# An antibody Fv against a Pseudomonas DUF6088 family protein

The site on this Pseudomonas DUF6088 family protein sets charge beside grease. The target's R41, K44, R50 and R53 are basic, while its I49, V51, L52, V71, V74 and L78 are nonpolar. A binder has to cover hydrophobic surface without burying a nearby charge that has no partner.

Target sequence: MKTLPQTILEQSRQLPEGGMLAARDFLHLGSRAAVDQAFSRLAKAGLLIRVLRGLYVAPVTSRFGTRAPAVEKVVQALAQKTQDVITDSGARAANGLG

Starting Fv: VH: QVQLQQSGAELVKPGASVKLSCKASGYNFILGWIYWVKQRPGQGLEWIGEIAPLLGTANFNEKFKSKATLTVDKSSSTAYMQLSSLTSEDSAVYYCTREGVKGYWGQGTLVTVSA VL: DIQMTQSPASLSVSVGETVTITCRASENIYDDVAWYQQKQGKSPQLLVYAADILKDGVPSRFSGSGSGTQYSLKINSLQSEDFGSYYCQHEDDDTMTFGGGTKLEIK

In silico complex, binder last:
């Protein structure tokens, strides 16, 4: 049986570049504490990148190494996860970030 | 080799601001969060906050939310912390450290606030 | 916020003795505890993470244990280089908390 971290990583590989995983979407696989711990440990191991509390993206891995996903793709995915109101109503979610 | 190189000691007057730097090398700066920690003389470690270089998103200990501002410069792999409205309570060594199980810490920056 | 209560605040011990430092969390922290050593004038150095996993290169006389709300760092057969301050640390998704520290001094 696949472990919770293995399942999270496999699902992360199915997403397009900048695709976002929310820890709350994995609660069918374990308790809140177990899911939060699995995500946190994957981020500390460098296998996911924490963007905000409970929100993660996968690094892009190729034969040339590992890089972060493109910022604009992450911003688009974040807007979808936090419901597009953040970017449309004059509020800024991720605009102007580094 | 992973290194976090912090800026040099600061001697500043009350009411001023100071901007501390933490330059990372030996790993991909964008992939992990940078944490900032305060230690007053003879005292323990206090978490100030953290910043993700990817989006510049930050979280703060509520105690420091109005005191500290965190930024990053991705092109130079450098994290910054600005401390504002300095008082003697801000005299401390400030450390940066990175996310991960390797336990890499900067060497610390001494800030002395003196009239 | 989770509180980390570390004890004792200080210990005066001799080389060769065994030391136990404890850390109590205000709620279950699911083994997300690290232990750090800090020598005078130096940065903290990681000893143990995930409650009981020894960082590579740390001497085996150090060990971590515990679960739930109670965690401990044990130093068997204390050496002269082990004197300094020790901190437990808990980290979750968006906060980090340190215990108050334990100063370990030569008797």
């Amino acid at each position: 049986m696949k472990t919770l971290p293995q399942t999270i990583l496999e699902q992360s590989r199915q997403l397009p570049e900048g695709g976002m995983l929310a820890a709350r979407d994995f609660l069918h696989l374990g308790s809140r504490a177990a899911v939060d711990q699995a995500f946190s440990r994957l981020a500390k191991a460098g296998l996911l990148i924490r963007v905000l509390r409970g929100l993660y993206v996968a690094p892009v891995t190729s034969r040339f190494g590992t890089r972060a996903p493109a910022v604009e793709k992450v911003v688009q995915a974040l807007a979808q996860k936090t419901q597009d109101v953040i970017t449309d109503s004059g509020a800024r979610a991720a605009n102007g970030l580094g | 080799q992973v290194q976090l190189q912090q800026s040099g000691a600061e001697l500043v007057k009350p009411g001023a601001s100071v901007k501390l730097s933490c330059k990372a090398s030996g790993y991909n700066f964008i992939l992990g969060w940078i944490y900032w920690v305060k230690q007053r003389p003879g005292q323990g470690l206090e978490w100030i906050g953290e910043i993700a270089p990817l989006l510049g998103t930050a979280n703060f200990n509520e105690k420091f939310k109005s005191k500290a501002t965190l930024t990053v410069d991705k092109s130079s792999s450098t994290a910054y912390m600005q401390l504002s409205s300095l008082t003697s309570e801000d005299s401390a060594v400030y450390y940066c450290t990175r996310e991960g199980v390797k336990g890499y810490w900067g060497q610390g920056t001494l800030v002395t606030v003196s009239a | 916020d989770i509180q980390m209560t570390q004890s004792p605040a200080s210990l005066s011990v001799s080389v060769g003795e065994t030391v136990t430092i404890t850390c109590r969390a205000s709620e279950n922290i699911y083994d997300d505890v690290a232990w750090y050593q800090q020598k005078q004038g130096k940065s903290p150095q990681l000893l143990v993470y995930a409650a009981d996993i020894l960082k590579d290169g740390v001497p085996s006389r150090f060990s971590g244990s515990g679960s739930g709300t109670q965690y401990s760092l044990k130093i068997n057969s204390l050496q002269s280089e082990d004197f300094g301050s020790y901190y437990c640390q808990h980290e979750d998704d968006d906060t980090m908390t340190f215990g108050g520290g334990t100063k370990l001094e030569i008797k």

Residues are numbered sequentially along each chain, not by an antibody convention. All structures and binding changes here are computed predictions, unconfirmed by experiment. Each candidate is built on and compared with the reference, the best design up to that point.

## CDR-H1 and the target strand

The first candidate carries heavy-chain G32Y, at a glycine with no consistent target contact. It scores above the starting design and becomes the reference. The tyrosine rests against target I49, and neighbouring heavy-chain L31 gains a contact with target V71. The ring probably covers nonpolar surface that glycine leaves open, and it may also steady the loop.

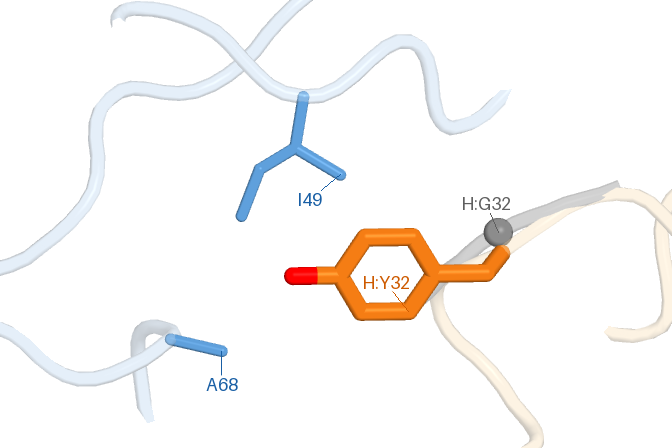
Heavy-chain G32Y near target I49 and A68, with the old binder overlaid on the new pose; in the close-ups, old side chains are gray, new ones orange and target residues blue. In every panel, a dashed line is a polar contact in that particular model; the description keeps to bonds found in a majority of the models.

The next candidate combines heavy-chain L31I, W33K and Y35Q. L31 lies against target V51, P69, V71 and V74. W33 covers the target strand from R50 to R53 and hydrogen-bonds to the R50 backbone, while Y35 also hydrogen-bonds to R50. The combination scores far below the reference, and no reliable binding pose emerges. Losing two aromatic rings and placing a lysine near arginines are plausible causes, but no single swap can be blamed.

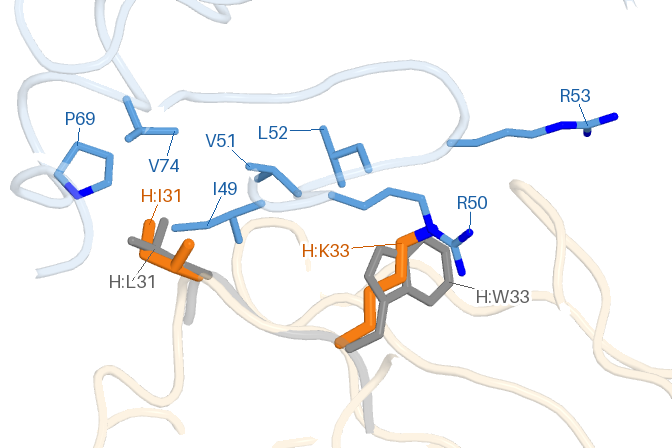
Heavy-chain L31I and W33K, with target I49 to R53, P69 and V74.

Heavy-chain I30V shortens a side chain that touches target V71. Predicted binding is essentially unchanged. Valine reaches V71 too, so isoleucine's extra carbon appears dispensable.

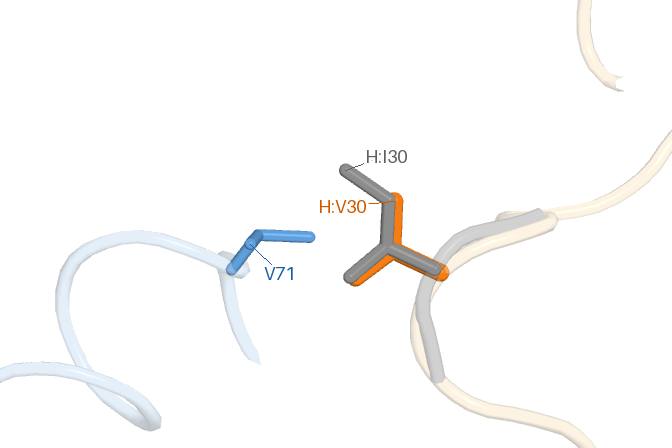
Heavy-chain I30V beside target V71.

## CDR-H3 and CDR-L1 at the basic helix

Heavy-chain V101Q puts a longer, polar side chain in place of a valine that leans on target K44. The candidate scores level with the reference. Glutamine contacts target A45 instead, apparently an even trade.

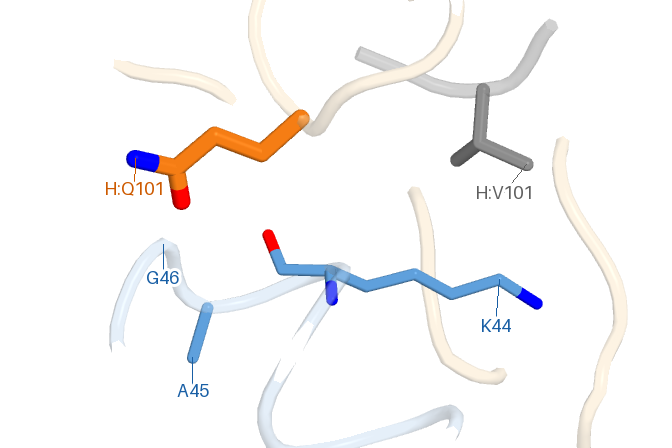
Heavy-chain V101Q near target K44, A45 and G46, with the old binder overlaid on the new pose.

Heavy-chain V101S replaces the same valine against target K44 with a small hydroxyl side chain. Again, predicted binding holds steady. Serine touches both K44 and A45, suggesting that this position does not depend on a hydrophobic group. Valine stays.

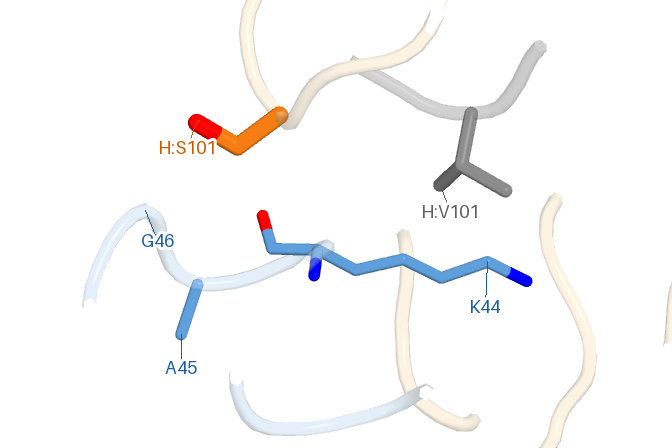
Heavy-chain V101S near target K44, A45 and G46, with the old binder overlaid on the new pose.

Light-chain D32E lengthens an acid that, in the reference, contacts target Q37, hydrogen-bonds to S40 and forms a salt bridge with K44. The swap scores about even and is not kept. Glutamate preserves the Q37 and S40 contacts but pairs with target R41. With two basic residues on this helix, either length of acid seems able to find a partner.

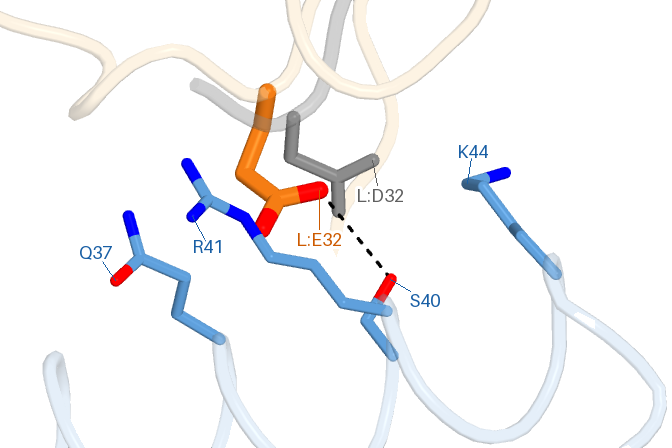
Light-chain D32E among target Q37, S40, R41 and K44.

## CDR-H2 and the light-chain rim

Heavy-chain L55V shortens a leucine that spans target L52 and L78. It is predicted to weaken binding. Valine still touches L52 but loses L78, so the likely cost is an incompletely covered hydrophobic patch.

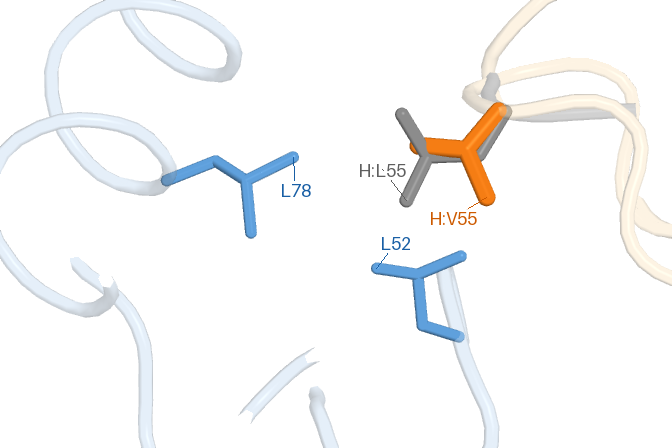
Heavy-chain L55V with target L52 and L78.

Light-chain Y30P removes a ring that lies along target A33 and Q37. The candidate scores much like the reference. Proline keeps only the Q37 contact, which suggests that covering A33 adds little here.

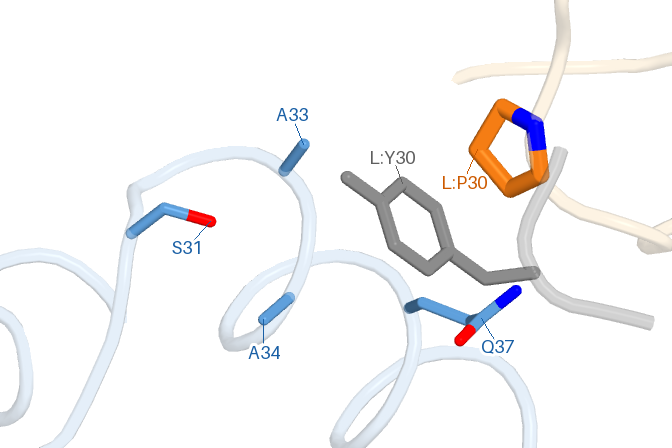
Light-chain Y30P near target S31, A33, A34 and Q37.

Light-chain Y49R changes a framework tyrosine that sits against target K44 and A45. There is no clear shift in predicted binding. Arginine touches only A45. Elsewhere, heavy-chain N28 reaches target V71, the light-chain E91 backbone hydrogen-bonds to target K44, and light-chain Y30 loses target A33. These changes may offset one another, and tyrosine is retained.

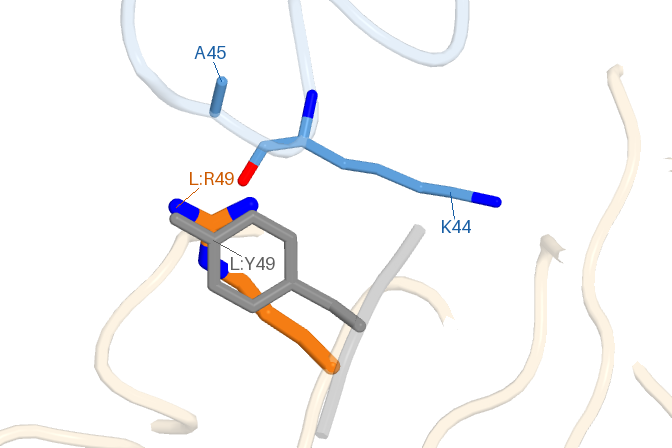
Light-chain Y49R beside target K44 and A45.

Heavy-chain L55F puts an aromatic ring where leucine bridges target L52 and L78. This candidate falls far below the reference. Phenylalanine keeps L78 but loses L52, and the disruption spreads: heavy-chain L54 loses target V51 and L52, and heavy-chain L31 loses V51. A new hydrogen bond from light-chain D93 to target Y56 does not compensate. Taken with the valine result, this suggests a space suited to leucine's shape, where a rigid ring pushes its neighbours off the target.

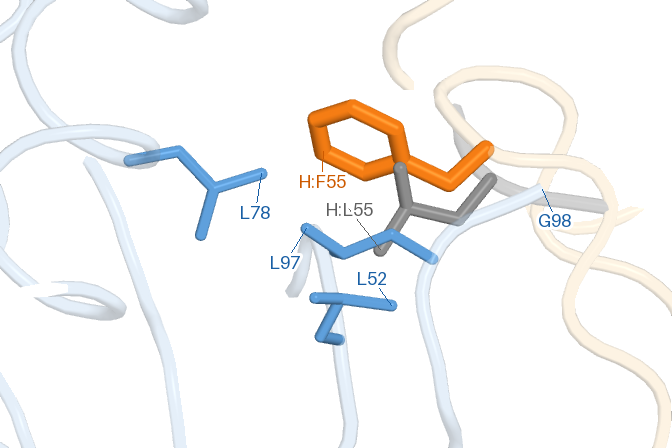
Heavy-chain L55F with target L52, L78, L97 and G98.

## The CDR3 loops and the strand face

One candidate joins heavy-chain G100Q with light-chain E91S and D93E. G100 has no persistent target contact, and E91 lies against target K44. D93 binds target R50 through a salt bridge and a backbone hydrogen bond, touches R53, and hydrogen-bonds to the G54 backbone. Together the swaps are predicted to strengthen binding, and all three enter the reference.

Heavy-chain Q100 only grazes target K44, while light-chain S91 hydrogen-bonds to it through both side chain and backbone. Light-chain E93 keeps the salt bridge and the R53 and G54 contacts, and trades the backbone bond to R50 for a hydrogen bond to target Y56. Light-chain Y30 loses target A33. Better-placed polar groups may explain the gain, but it cannot be assigned to any one swap.

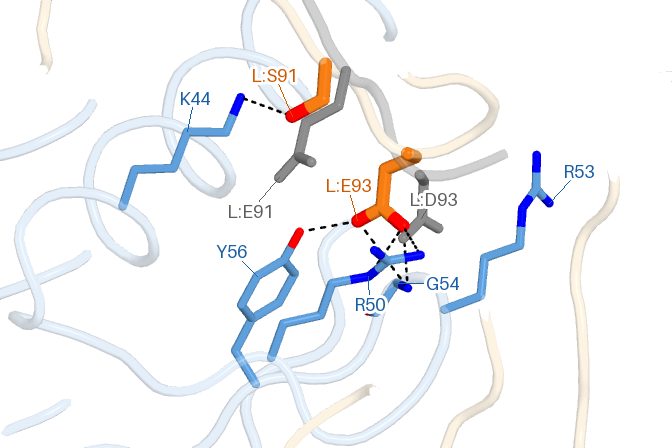
Light-chain D93E and E91S with target K44, R50, R53, G54 and Y56.

Heavy-chain W33F shrinks the ring that covers target R50 to R53 and removes the nitrogen that hydrogen-bonds to the R50 backbone. It scores above the reference and is carried forward. Phenylalanine covers the same stretch without that bond. Light-chain Y30 gains target A33 and A34, and light-chain D32 gains Q37, while heavy-chain L54 loses target L78 and light-chain S91 loses its backbone bond to target K44. The smaller ring may let the Fv settle more closely against the basic helix.

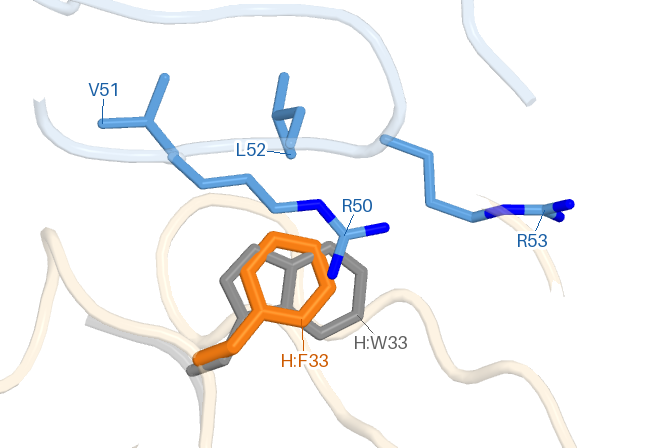
Heavy-chain W33F over target R50, V51, L52 and R53.

## Across the heavy- and light-chain loops

Light-chain D31G removes an acid that only brushes target R41. The candidate ties with the reference. Glycine is just as marginal a contact, so the aspartate probably contributes little despite the nearby positive charge.

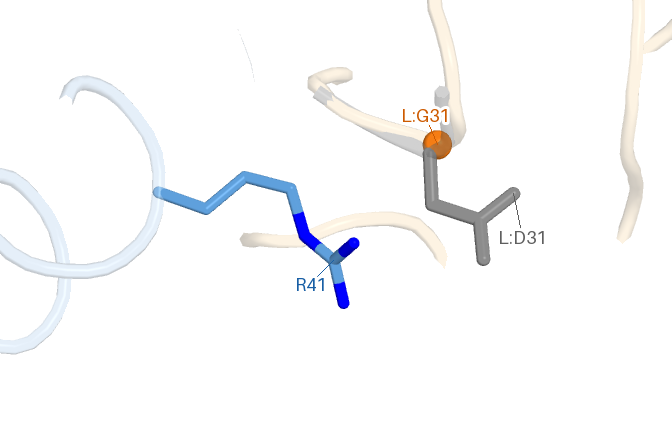
Light-chain D31G near target R41.

Heavy-chain T57E adds a charge where threonine, in the current reference, has only a glancing contact with target L52. Predicted binding stays about the same. Glutamate also just skims L52 and forms no salt bridge, so it likely remains exposed to solvent.

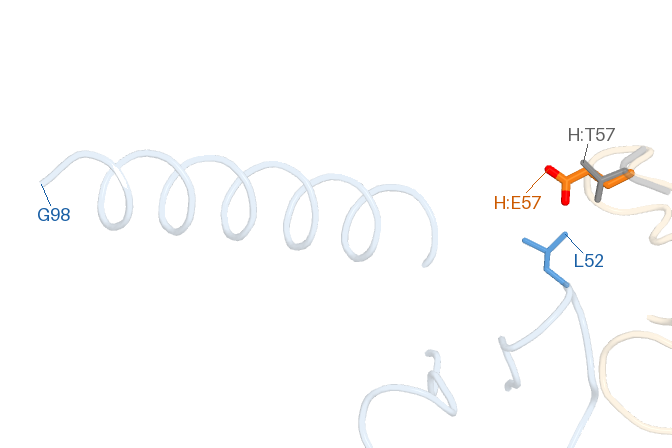
Heavy-chain T57E near target L52 and G98.

Heavy-chain V101R places a long, basic side chain where valine meets target K44. The swap is predicted to weaken binding sharply, and the model yields no dependable pose. Since glutamine and serine were tolerated in an earlier reference, polarity alone is an unlikely cause. Repulsion from K44, arginine's bulk, or both could be responsible.

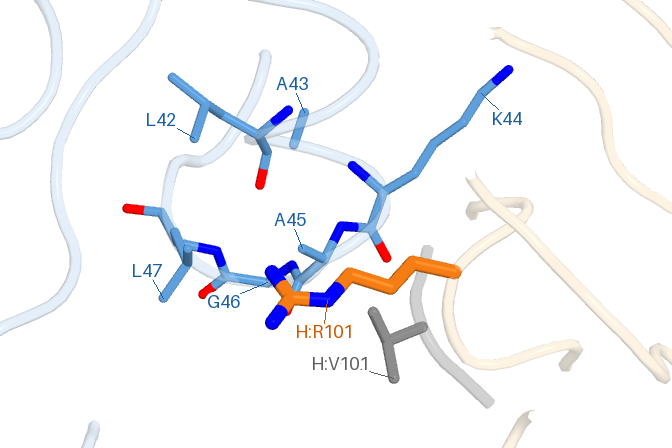
Heavy-chain V101R near target L42 to L47, with the variant overlaid on the earlier design's pose.

Heavy-chain F33N exchanges the ring covering target R50 to R53 for a small amide. It scores far below the reference, and the pose shifts. Asparagine hydrogen-bonds to the R50 backbone, as tryptophan did, but loses the packing along the strand. Heavy-chain I30 leaves target V71 and heavy-chain L31 leaves V51 and P69, both moving to A68, while heavy-chain L54 picks up target I49. Aromatic coverage thus appears to matter more than the hydrogen bond.

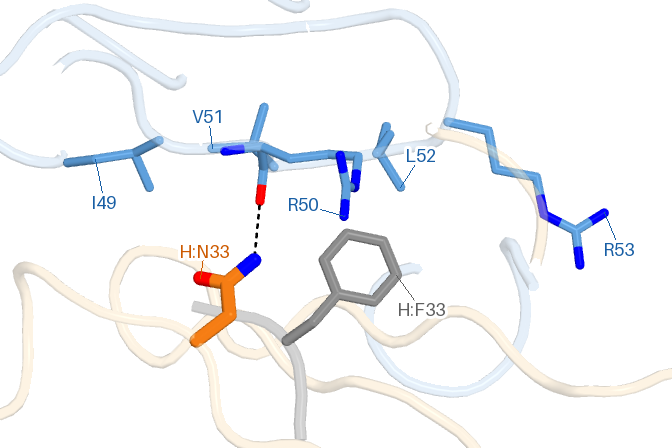
Heavy-chain F33N with target I49 to R53.

Heavy-chain I30L moves the branch point of the side chain touching target V71. The result is on a par with the reference, so isoleucine stays. Leucine keeps the contact, as valine did, suggesting that exact shape matters little here.

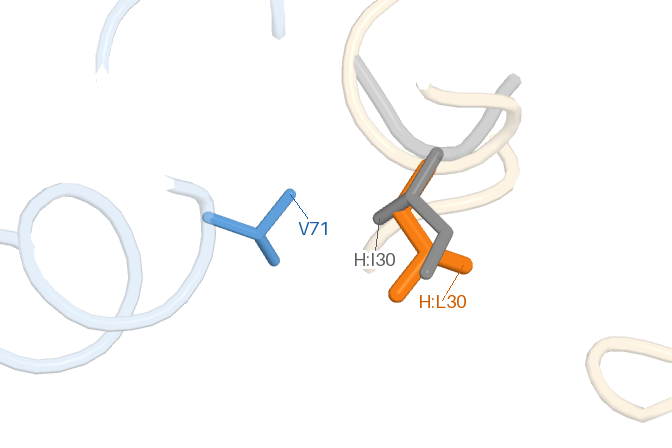
Heavy-chain I30L beside target V71.

## The assembled interface

The best design is the reference set by heavy-chain W33F. It also carries heavy-chain G32Y and G100Q and light-chain E91S and D93E. It scores far above the starting design, and its interface is predicted with confidence.

Final Fv: VH: QVQLQQSGAELVKPGASVKLSCKASGYNFILYFIYWVKQRPGQGLEWIGEIAPLLGTANFNEKFKSKATLTVDKSSSTAYMQLSSLTSEDSAVYYCTREQVKGYWGQGTLVTVSA VL: DIQMTQSPASLSVSVGETVTITCRASENIYDDVAWYQQKQGKSPQLLVYAADILKDGVPSRFSGSGSGTQYSLKINSLQSEDFGSYYCQHSDEDTMTFGGGTKLEIK

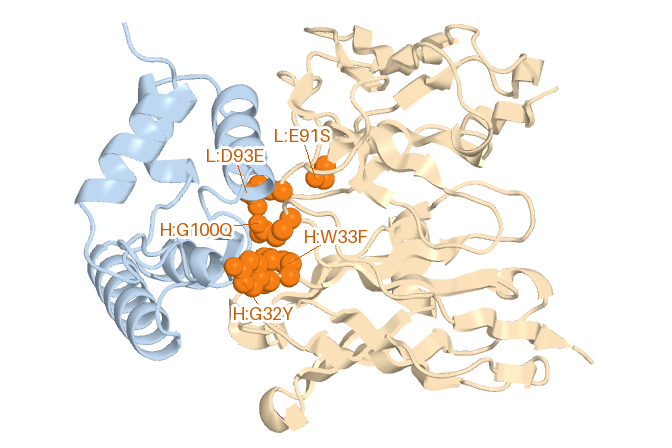
The whole final complex, with the target pale blue, the binder pale orange and side chains that differ from the start as orange spheres.

## What this target wants

The predictions favor a closely fitted hydrophobic surface on the heavy chain. Position 33 wants an aromatic ring across target R50 to R53, with phenylalanine preferred to tryptophan. Heavy-chain 32 benefits from tyrosine against target I49, and heavy-chain 55 from leucine between target L52 and L78. Heavy-chain L31 and L54 complete the cover over target V51 and its neighbours, though neither is tested alone.

Around that core, the modelled interface meets basic residues with acids and hydrogen bonds. Target R50 pairs with heavy-chain E50 and light-chain E93, and hydrogen-bonds to heavy-chain Y35. Target R53 pairs with light-chain D94. Target K44 is held by heavy-chain E99 and light-chain D32 and S91. Light-chain S91 and E93 are supported only as a group with heavy-chain Q100, and E93 sits near the like charge of target D36.

Heavy-chain 30 accepts each aliphatic residue tried, light-chain 32 takes either acid, and heavy-chain 101 tolerates valine, serine or glutamine. The swaps at heavy-chain 57 and light-chain 30, 31 and 49 make little predicted difference. The predictions argue against arginine at heavy-chain 101, against valine or phenylalanine at heavy-chain 55, and against giving up the ring at heavy-chain 33, even in exchange for a hydrogen bond.